Fitting a helical minibinder to XerC

A surface that mixes oily side chains with charged ones poses a chemical problem: a binder must cover the former without leaving the latter buried and unpaired. The site considered here, on the bacterial tyrosine recombinase XerC, was such a surface, with leucines, isoleucines and aromatic rings lying near histidines and arginines. The starting design was a 65-residue minibinder that met it with two helices.

Target sequence: MPDSSRCRRKNCSFLGEINALRPHRRKNLPTVLTQKEIQRLLPLLSGLNQLMAKILYGSGLRISECLSLRIKDIDFGHSQILVRDGKGYKDRFTILPQSVQKPLQEQIQRAKHLHTNDLKKGYGSVYLPYALERKYPHADKEWIWQWVFPSIQFSKDPRTGITRRHHRNGSSLRRAIKAASKQAGINKHITPHTFRHSFATHLLENGYDIRTVQELLGHKDVKTTMIYTHVLNKGPSAVKSPLDS

Starting design: GEEEIREFEEYKRQFRRAFGRKLREWQRAVRLGLLSPEEREEQRRALMRALLNFEFTVELFDESQ

Modelled complex:
Amino acid sequence: MPDSSRCRRKNCSFLGEINALRPHRRKNLPTVLTQKEIQRLLPLLSGLNQLMAKILYGSGLRISECLSLRIKDIDFGHSQILVRDGKGYKDRFTILPQSVQKPLQEQIQRAKHLHTNDLKKGYGSVYLPYALERKYPHADKEWIWQWVFPSIQFSKDPRTGITRRHHRNGSSLRRAIKAASKQAGINKHITPHTFRHSFATHLLENGYDIRTVQELLGHKDVKTTMIYTHVLNKGPSAVKSPLDS
Amino acid sequence: GEEEIREFEEYKRQFRRAFGRKLREWQRAVRLGLLSPEEREEQRRALMRALLNFEFTVELFDESQ
Repeated sequence: MPDSSRCRRKNCSFLGEINALRPHRRKNLPTVLTQKEIQRLLPLLSGLNQLMAKILYGSGLRISECLSLRIKDIDFGHSQILVRDGKGYKDRFTILPQSVQKPLQEQIQRAKHLHTNDLKKGYGSVYLPYALERKYPHADKEWIWQWVFPSIQFSKDPRTGITRRHHRNGSSLRRAIKAASKQAGINKHITPHTFRHSFATHLLENGYDIRTVQELLGHKDVKTTMIYTHVLNKGPSAVKSPLDS
Repeated sequence: GEEEIREFEEYKRQFRRAFGRKLREWQRAVRLGLLSPEEREEQRRALMRALLNFEFTVELFDESQ
């Protein structure tokens, strides 16, 4: 029966019809890098852009989450990053990779020096969501609320008119990723989300279950997928006869 | 627009139906002893990867709106 077996292999990846389903718009197709592609790409970045890309991949952050990290969100003692839900829903923790801790500490020291100088000049107030401003009216100048990645320049907060140092814009990182992708010769459309998707995929390949990965990513509405994750996490290997051990 | 949202909602429905069918087929194949331990694990991982890929597809769409 080799011919029927060969026919099943020819166009019969296990996923079959699932792989045929695509959204209509190609811009909505996710991309994943291999470990080798990550290893080729990251060294072609430098400075803060390399640090941020390592955080996108190593911690699974969205670019907006990385850019808006505050000092209090980094827990070196537990090797964790607190990622805040901007809508006031549940926050999440993710991994702080060991390999980024030293350069991240160096960046935090630079940010601390900058904040100290801002305070001396009569600045140093940082943007806070309205609920936090009301709850903690003086938190805006506290060190722990400052950005890990502050902008080089002051800008006027359009909400309040206050001159503040906001977090860095994402445009430099996006351009650097694009340039590094070309330089590495990777024939894929690589964006900041590509790093986050690659983080999640590589964790699954390393044996973590889908629920653990979903929690690290902060995927919000998993109700429709919870049935699936239950079945996949407790797979048939859990039904092993004690007679066969 | 509104048409793009409608098209994407239909894609999500189609994925969920297809994924549910494949998951039930896999469960049946496991129950019936049709898969080696290696095949079972490989297919379980493929299902997990497909589900993750779908979740990122949804995330990309939501962020584009």

Nothing was tested at the bench; all structures and all effects on binding were computed. Each trial made one or two mutations in the binder and was compared with the parent, the best design up to that point.

Trial 1. E4V/F56R was predicted to destabilize the complex severely. In the parent, binder Glu4 on the first helix formed a salt bridge with target Arg25, while Phe56 on the second lay against target Arg196, His197, Ala200, Leu217 and His219. The variant could not be placed with confidence, so its contacts were unknown. Valine cannot form a salt bridge, and a new arginine might be repelled by Arg196, but neither mutation was tested alone.

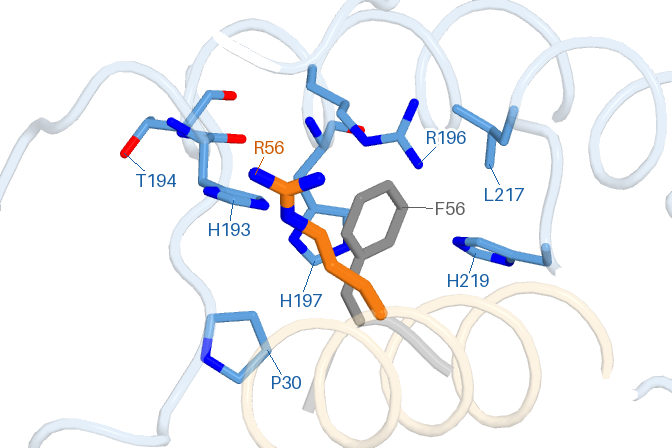
F56R laid onto the parent's pose near target Arg196, His197 and His219, with the old side chain gray, the new one orange and target residues blue. Here and below, any dashes link polar atoms that lie close in one sampled model; a bond that most other predictions lack is treated as absent in the text.

Trial 2. L23V left predicted binding essentially unchanged. Binder Leu23, on the first helix, had touched target Tyr228, Val231 and Leu232; the shorter valine reached only Tyr228. The extra reach seemed dispensable, but with no gain the parent was retained.

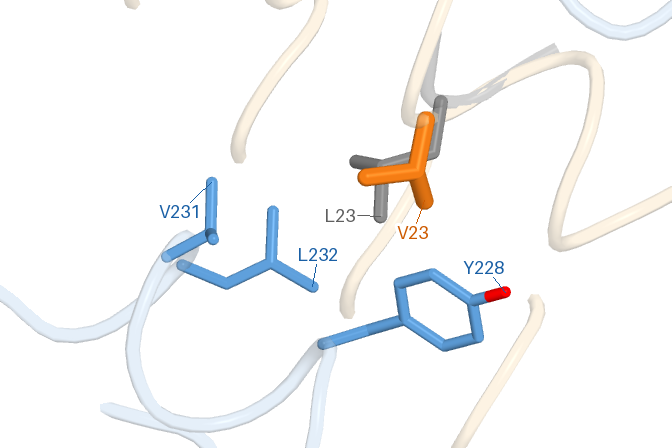
L23V beside target Tyr228, Val231 and Leu232.

Trial 3. With F56Y/E59M, the modelled interface deteriorated sharply, and no reliable pose emerged. Binder Glu59, on the second helix, had made salt bridges with target Arg62 and Arg196 and hydrogen bonds with His193 and His219. Methionine has no carboxylate to replace these, a plausible cause, although the hydroxyl added at position 56 may also have contributed.

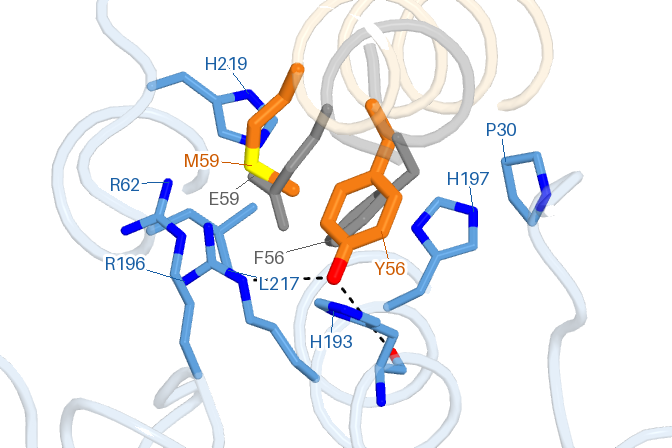
F56Y/E59M with target Arg62, His193, Arg196, His197 and His219.

Trial 4. L52A was predicted to diminish binding greatly. Binder Leu52, on the second helix, had rested on a hydrophobic patch formed by target Ala200, Leu204 and Ile210, whereas alanine only grazed Leu204. Binder Leu51 picked up Ile210, but Glu55 lost its packing against target Gln214. Removing most of the side chain probably left the patch underfilled.

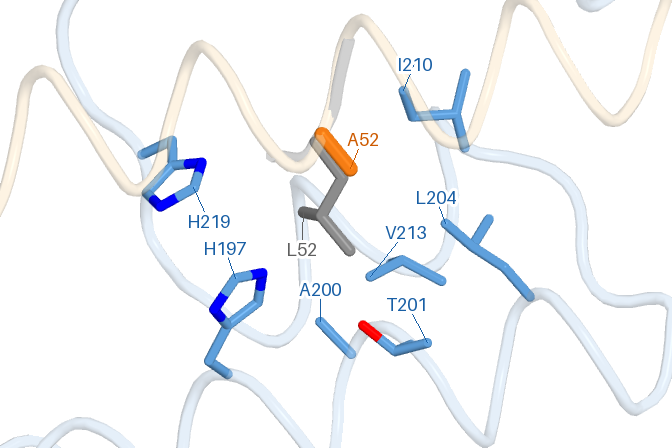
L52A near target Ala200, Leu204 and Ile210.

Trial 5. Predicted binding was reduced by N53L. Binder Asn53, on the second helix, had only skimmed target Pro30 and His197, and leucine made fuller contact with Pro30. That added packing did not explain the decline, though a polar group may be the better neighbour for the histidine.

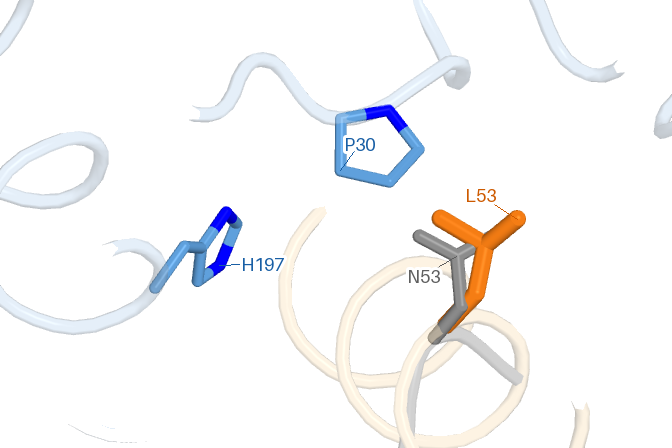
N53L with target Pro30 and His197.

Trial 6. A46V made no appreciable difference to the modelled interface. Binder Ala46, on the second helix, had touched target Leu15; valine added Phe14, and binder Arg49 settled against target Thr201. There was apparently room beside this target loop but little reward for filling it, and alanine stayed.

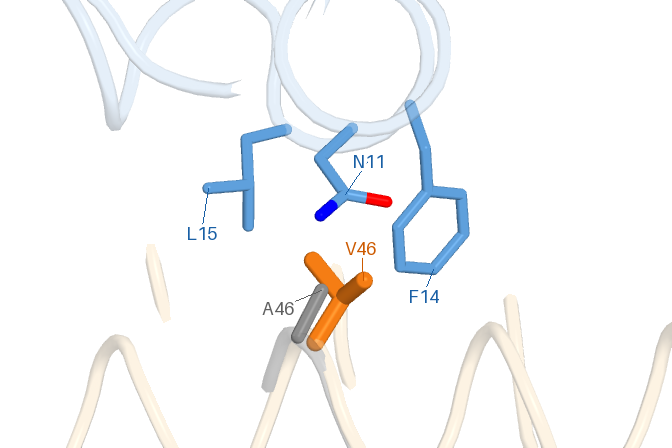
A46V beside target Asn11, Phe14 and Leu15.

Trial 7. E55Y was predicted to destabilize the complex. Binder Glu55, on the second helix, had hydrogen-bonded to target Gln214 and His219. Tyrosine lay against His219 and Val222 instead, while binder Glu59 lost its own bond to His219 and Leu52 lost target Ile210. The ring seemed a poor exchange for the hydrogen bonds, and it unsettled its neighbours.

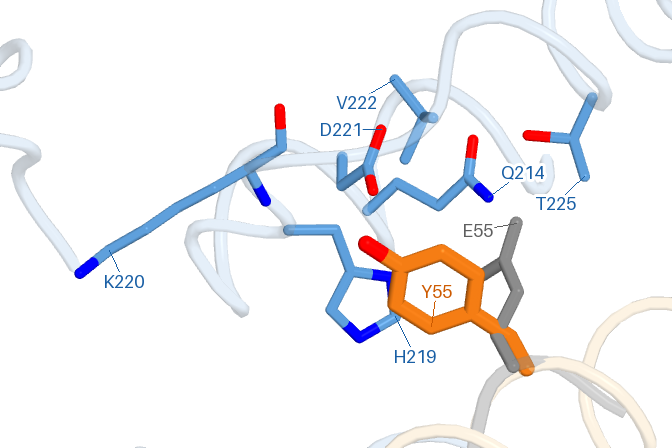
E55Y with target Gln214, His219 and Val222.

Trial 8. The modelled interface deteriorated with K22A/L52V. On the binder's first helix, Ala22 still touched target Phe14 and Ile18 but lacked the lysine's hydrogen bond to the Phe14 backbone. Binder Val52 kept target Leu204 and Ile210 but lost Ala200, and several other contacts shifted. The milder decline than with L52A fitted a need for bulk at position 52, although the two mutations could not be separated.

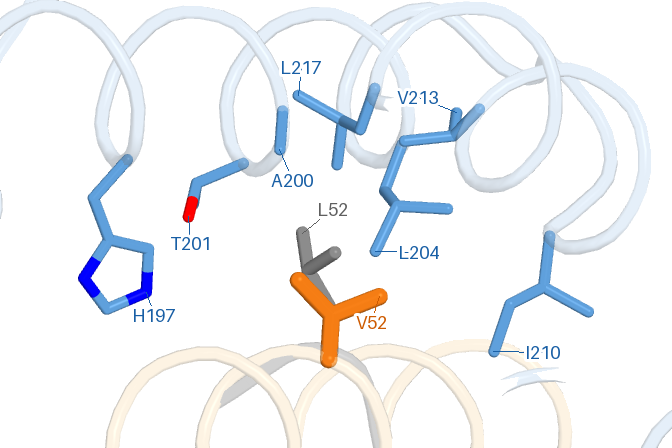
L52V near target Ala200, Leu204 and Ile210.

Trial 9. A18L/R49M was predicted to boost binding. On the binder's first helix, Leu18 touched target Glu17, as alanine had. On the second, Arg49 had scarcely reached target Leu204, whereas methionine lay against both Thr201 and Leu204, and binder Asn53 gained a hydrogen bond to target His197. An uncharged, flexible chain plausibly suited the edge of the hydrophobic patch, but the credit belonged to the pair. This variant became the parent.

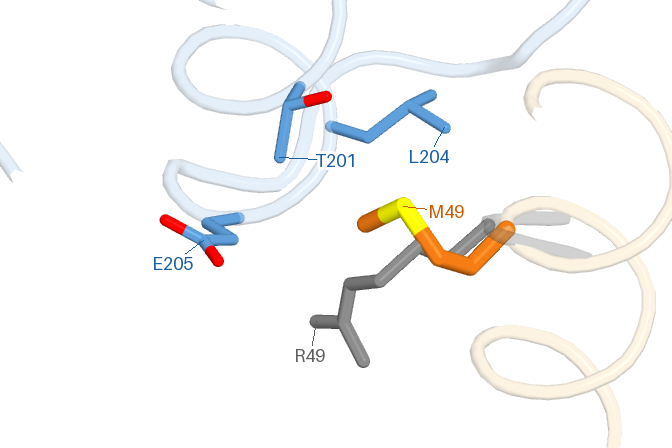
R49M with target Thr201, Leu204 and Glu205.

Trial 10. Predicted binding was about the same after K22E. Binder Glu22 touched target Leu15 and Ile18, gave up the hydrogen bond to the Phe14 backbone and brought a like charge near target Glu17. Other contacts with Phe14 and Leu15 were reshuffled. Tolerance of a charge reversal suggested that the lysine's bond mattered little, which also pointed toward L52V as the larger problem in trial 8. Lys22 was kept.

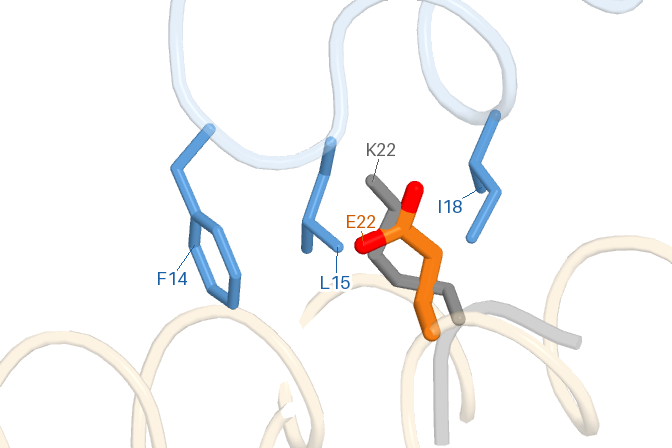
K22E beside target Phe14, Leu15 and Ile18.

Trial 11. L18Q/L47M was predicted neither to stabilize nor to destabilize the complex. Binder Gln18 touched target Leu21 in place of Glu17. On the second helix, Met47 preserved the leucine's contacts with target Phe14 and Leu232, while binder Ala50 lost target Leu15. Unless opposing effects cancelled, neither position strictly required leucine. The parent stood.

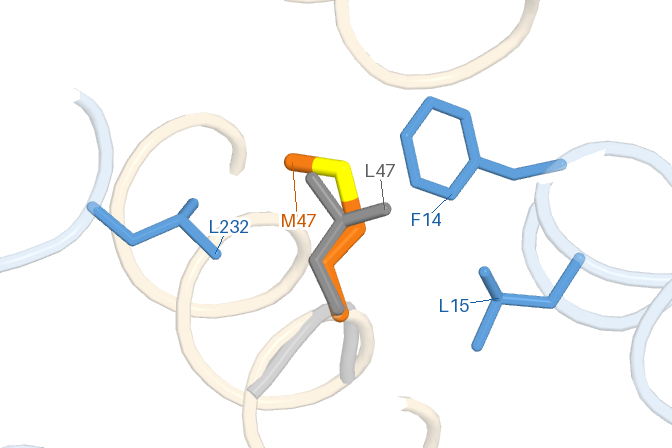
L47M with target Phe14, Leu15 and Leu232.

Trial 12. With F56M, the modelled interface improved. Binder Met56 kept the ring's contacts with target His193, Arg196 and His197 but gave up Pro30, Ala200, Leu217 and His219. Elsewhere, binder Glu4 gained a hydrogen bond to target Asn28, Arg45 met target Gly207, and Ala46 met target Asn11. A slimmer, more pliable side chain may have let the whole binder seat better, a reading consistent with the poor results of the variants carrying bulky tyrosine or charged arginine here. The mutation was carried forward.

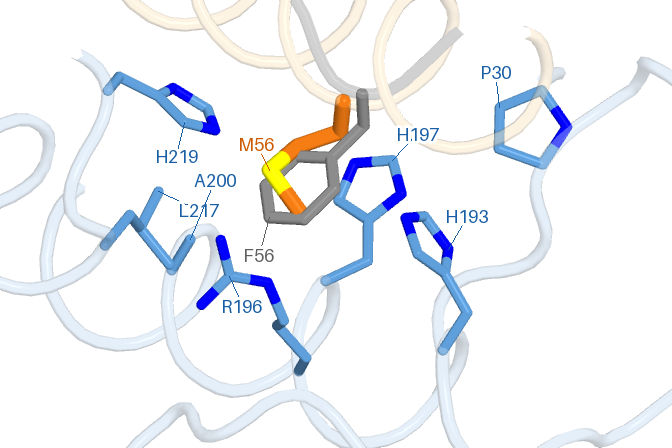
F56M near target His193, Arg196, His197 and His219.

Trial 13. Q43R had no clear effect on predicted binding. At this position on the binder's second helix, glutamine and arginine both lay against target Phe14, although binder Ala46 lost target Asn11 and Ala50 lost target Leu15. The new charge found no salt-bridge partner and was not adopted.

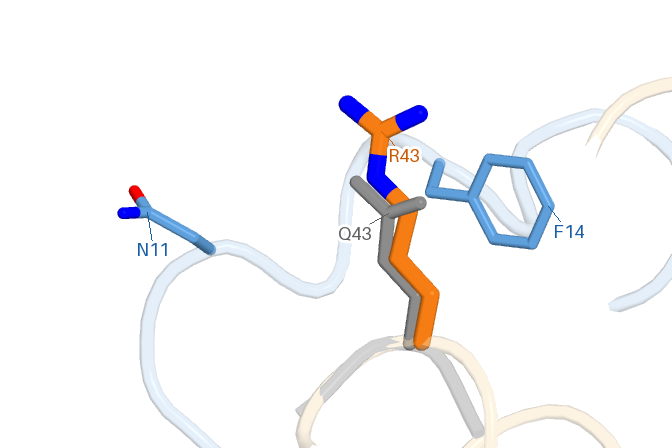
Q43R beside target Asn11 and Phe14.

Trial 14. E59L was predicted to diminish binding drastically. Binder Leu59 merely rested on target His219, forfeiting the salt bridges to Arg62 and Arg196 and the hydrogen bonds to His193 and His219. More distant hydrogen bonds from binder Glu4 and Arg45 also disappeared. This single mutation indicated that the basic cluster needed its acidic partner, and that losing Glu59 could have been enough to explain trial 3.

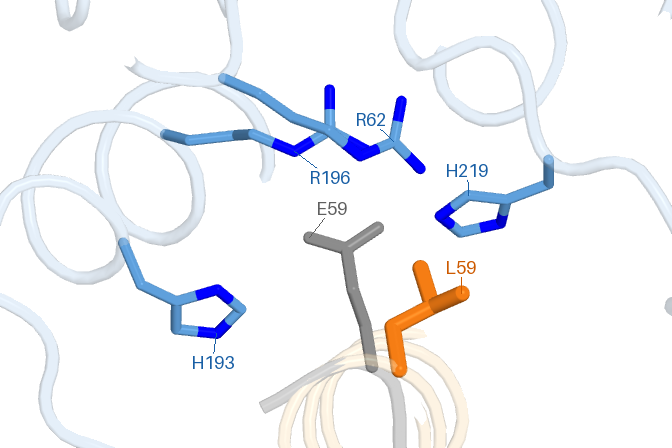
E59L with target Arg62, His193, Arg196 and His219.

Trial 15. F8L/L18W reduced predicted binding. On the binder's first helix, Phe8 had lain against target Pro23, and leucine made no lasting contact. Binder Trp18 touched target Ile18 and Leu21 instead of Glu17, while binder Glu4 lost its interactions with target Arg25, Lys27 and Asn28. Aromatic rings pack well on proline, so losing this one may have loosened the start of the helix, though the large tryptophan could equally have displaced it.

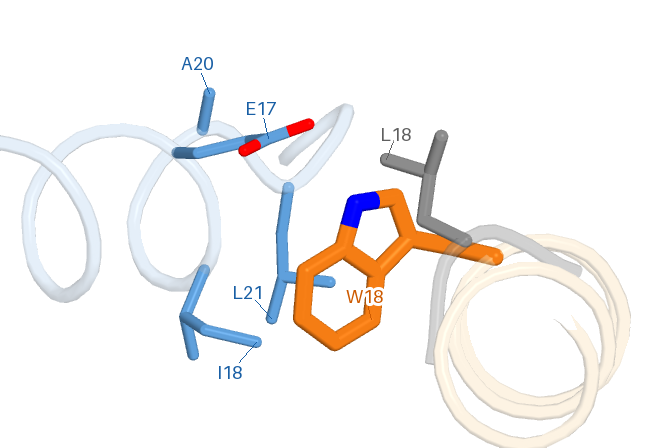
L18W near target Glu17, Ile18 and Leu21.

The best design came from trial 12 and carried A18L/R49M/F56M. Its predicted binding was greatly improved over the start, and its interface was modelled with confidence.

Final design: GEEEIREFEEYKRQFRRLFGRKLREWQRAVRLGLLSPEEREEQRRALMMALLNFEMTVELFDESQ

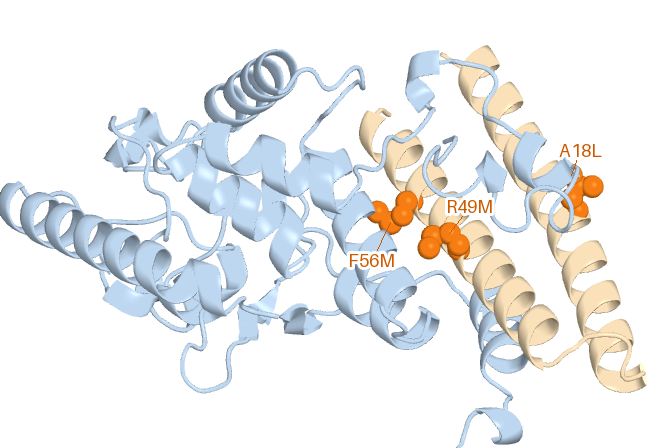
The final complex, with the target pale blue, the binder pale orange and the side chains that differ from the start as orange spheres.

For this target, the predictions favored a second helix that paired hydrophobic packing with well-placed polar groups. Binder position 59 needed an acid facing target Arg62 and Arg196, and position 52 needed leucine-sized bulk on target Ala200, Leu204 and Ile210. Binder Glu55 and Asn53 were best left as hydrogen-bonding partners for target Gln214, His219 and His197. Flexible, uncharged methionine was preferred at position 56, and was favored at 49 in combination with Leu18.

On the first helix, the predictions supported keeping binder Phe8 against target Pro23 and Glu4 near the basic residues Arg25 and Lys27, though both were changed only in double mutants. Binder positions 22, 23, 43 and 46, and probably 47, tolerated some substitution. The changes to avoid were shrinking Leu52, replacing Asn53, Glu55 or Glu59 with hydrophobic or aromatic side chains and, less certainly, placing arginine or tyrosine at 56 or tryptophan at 18.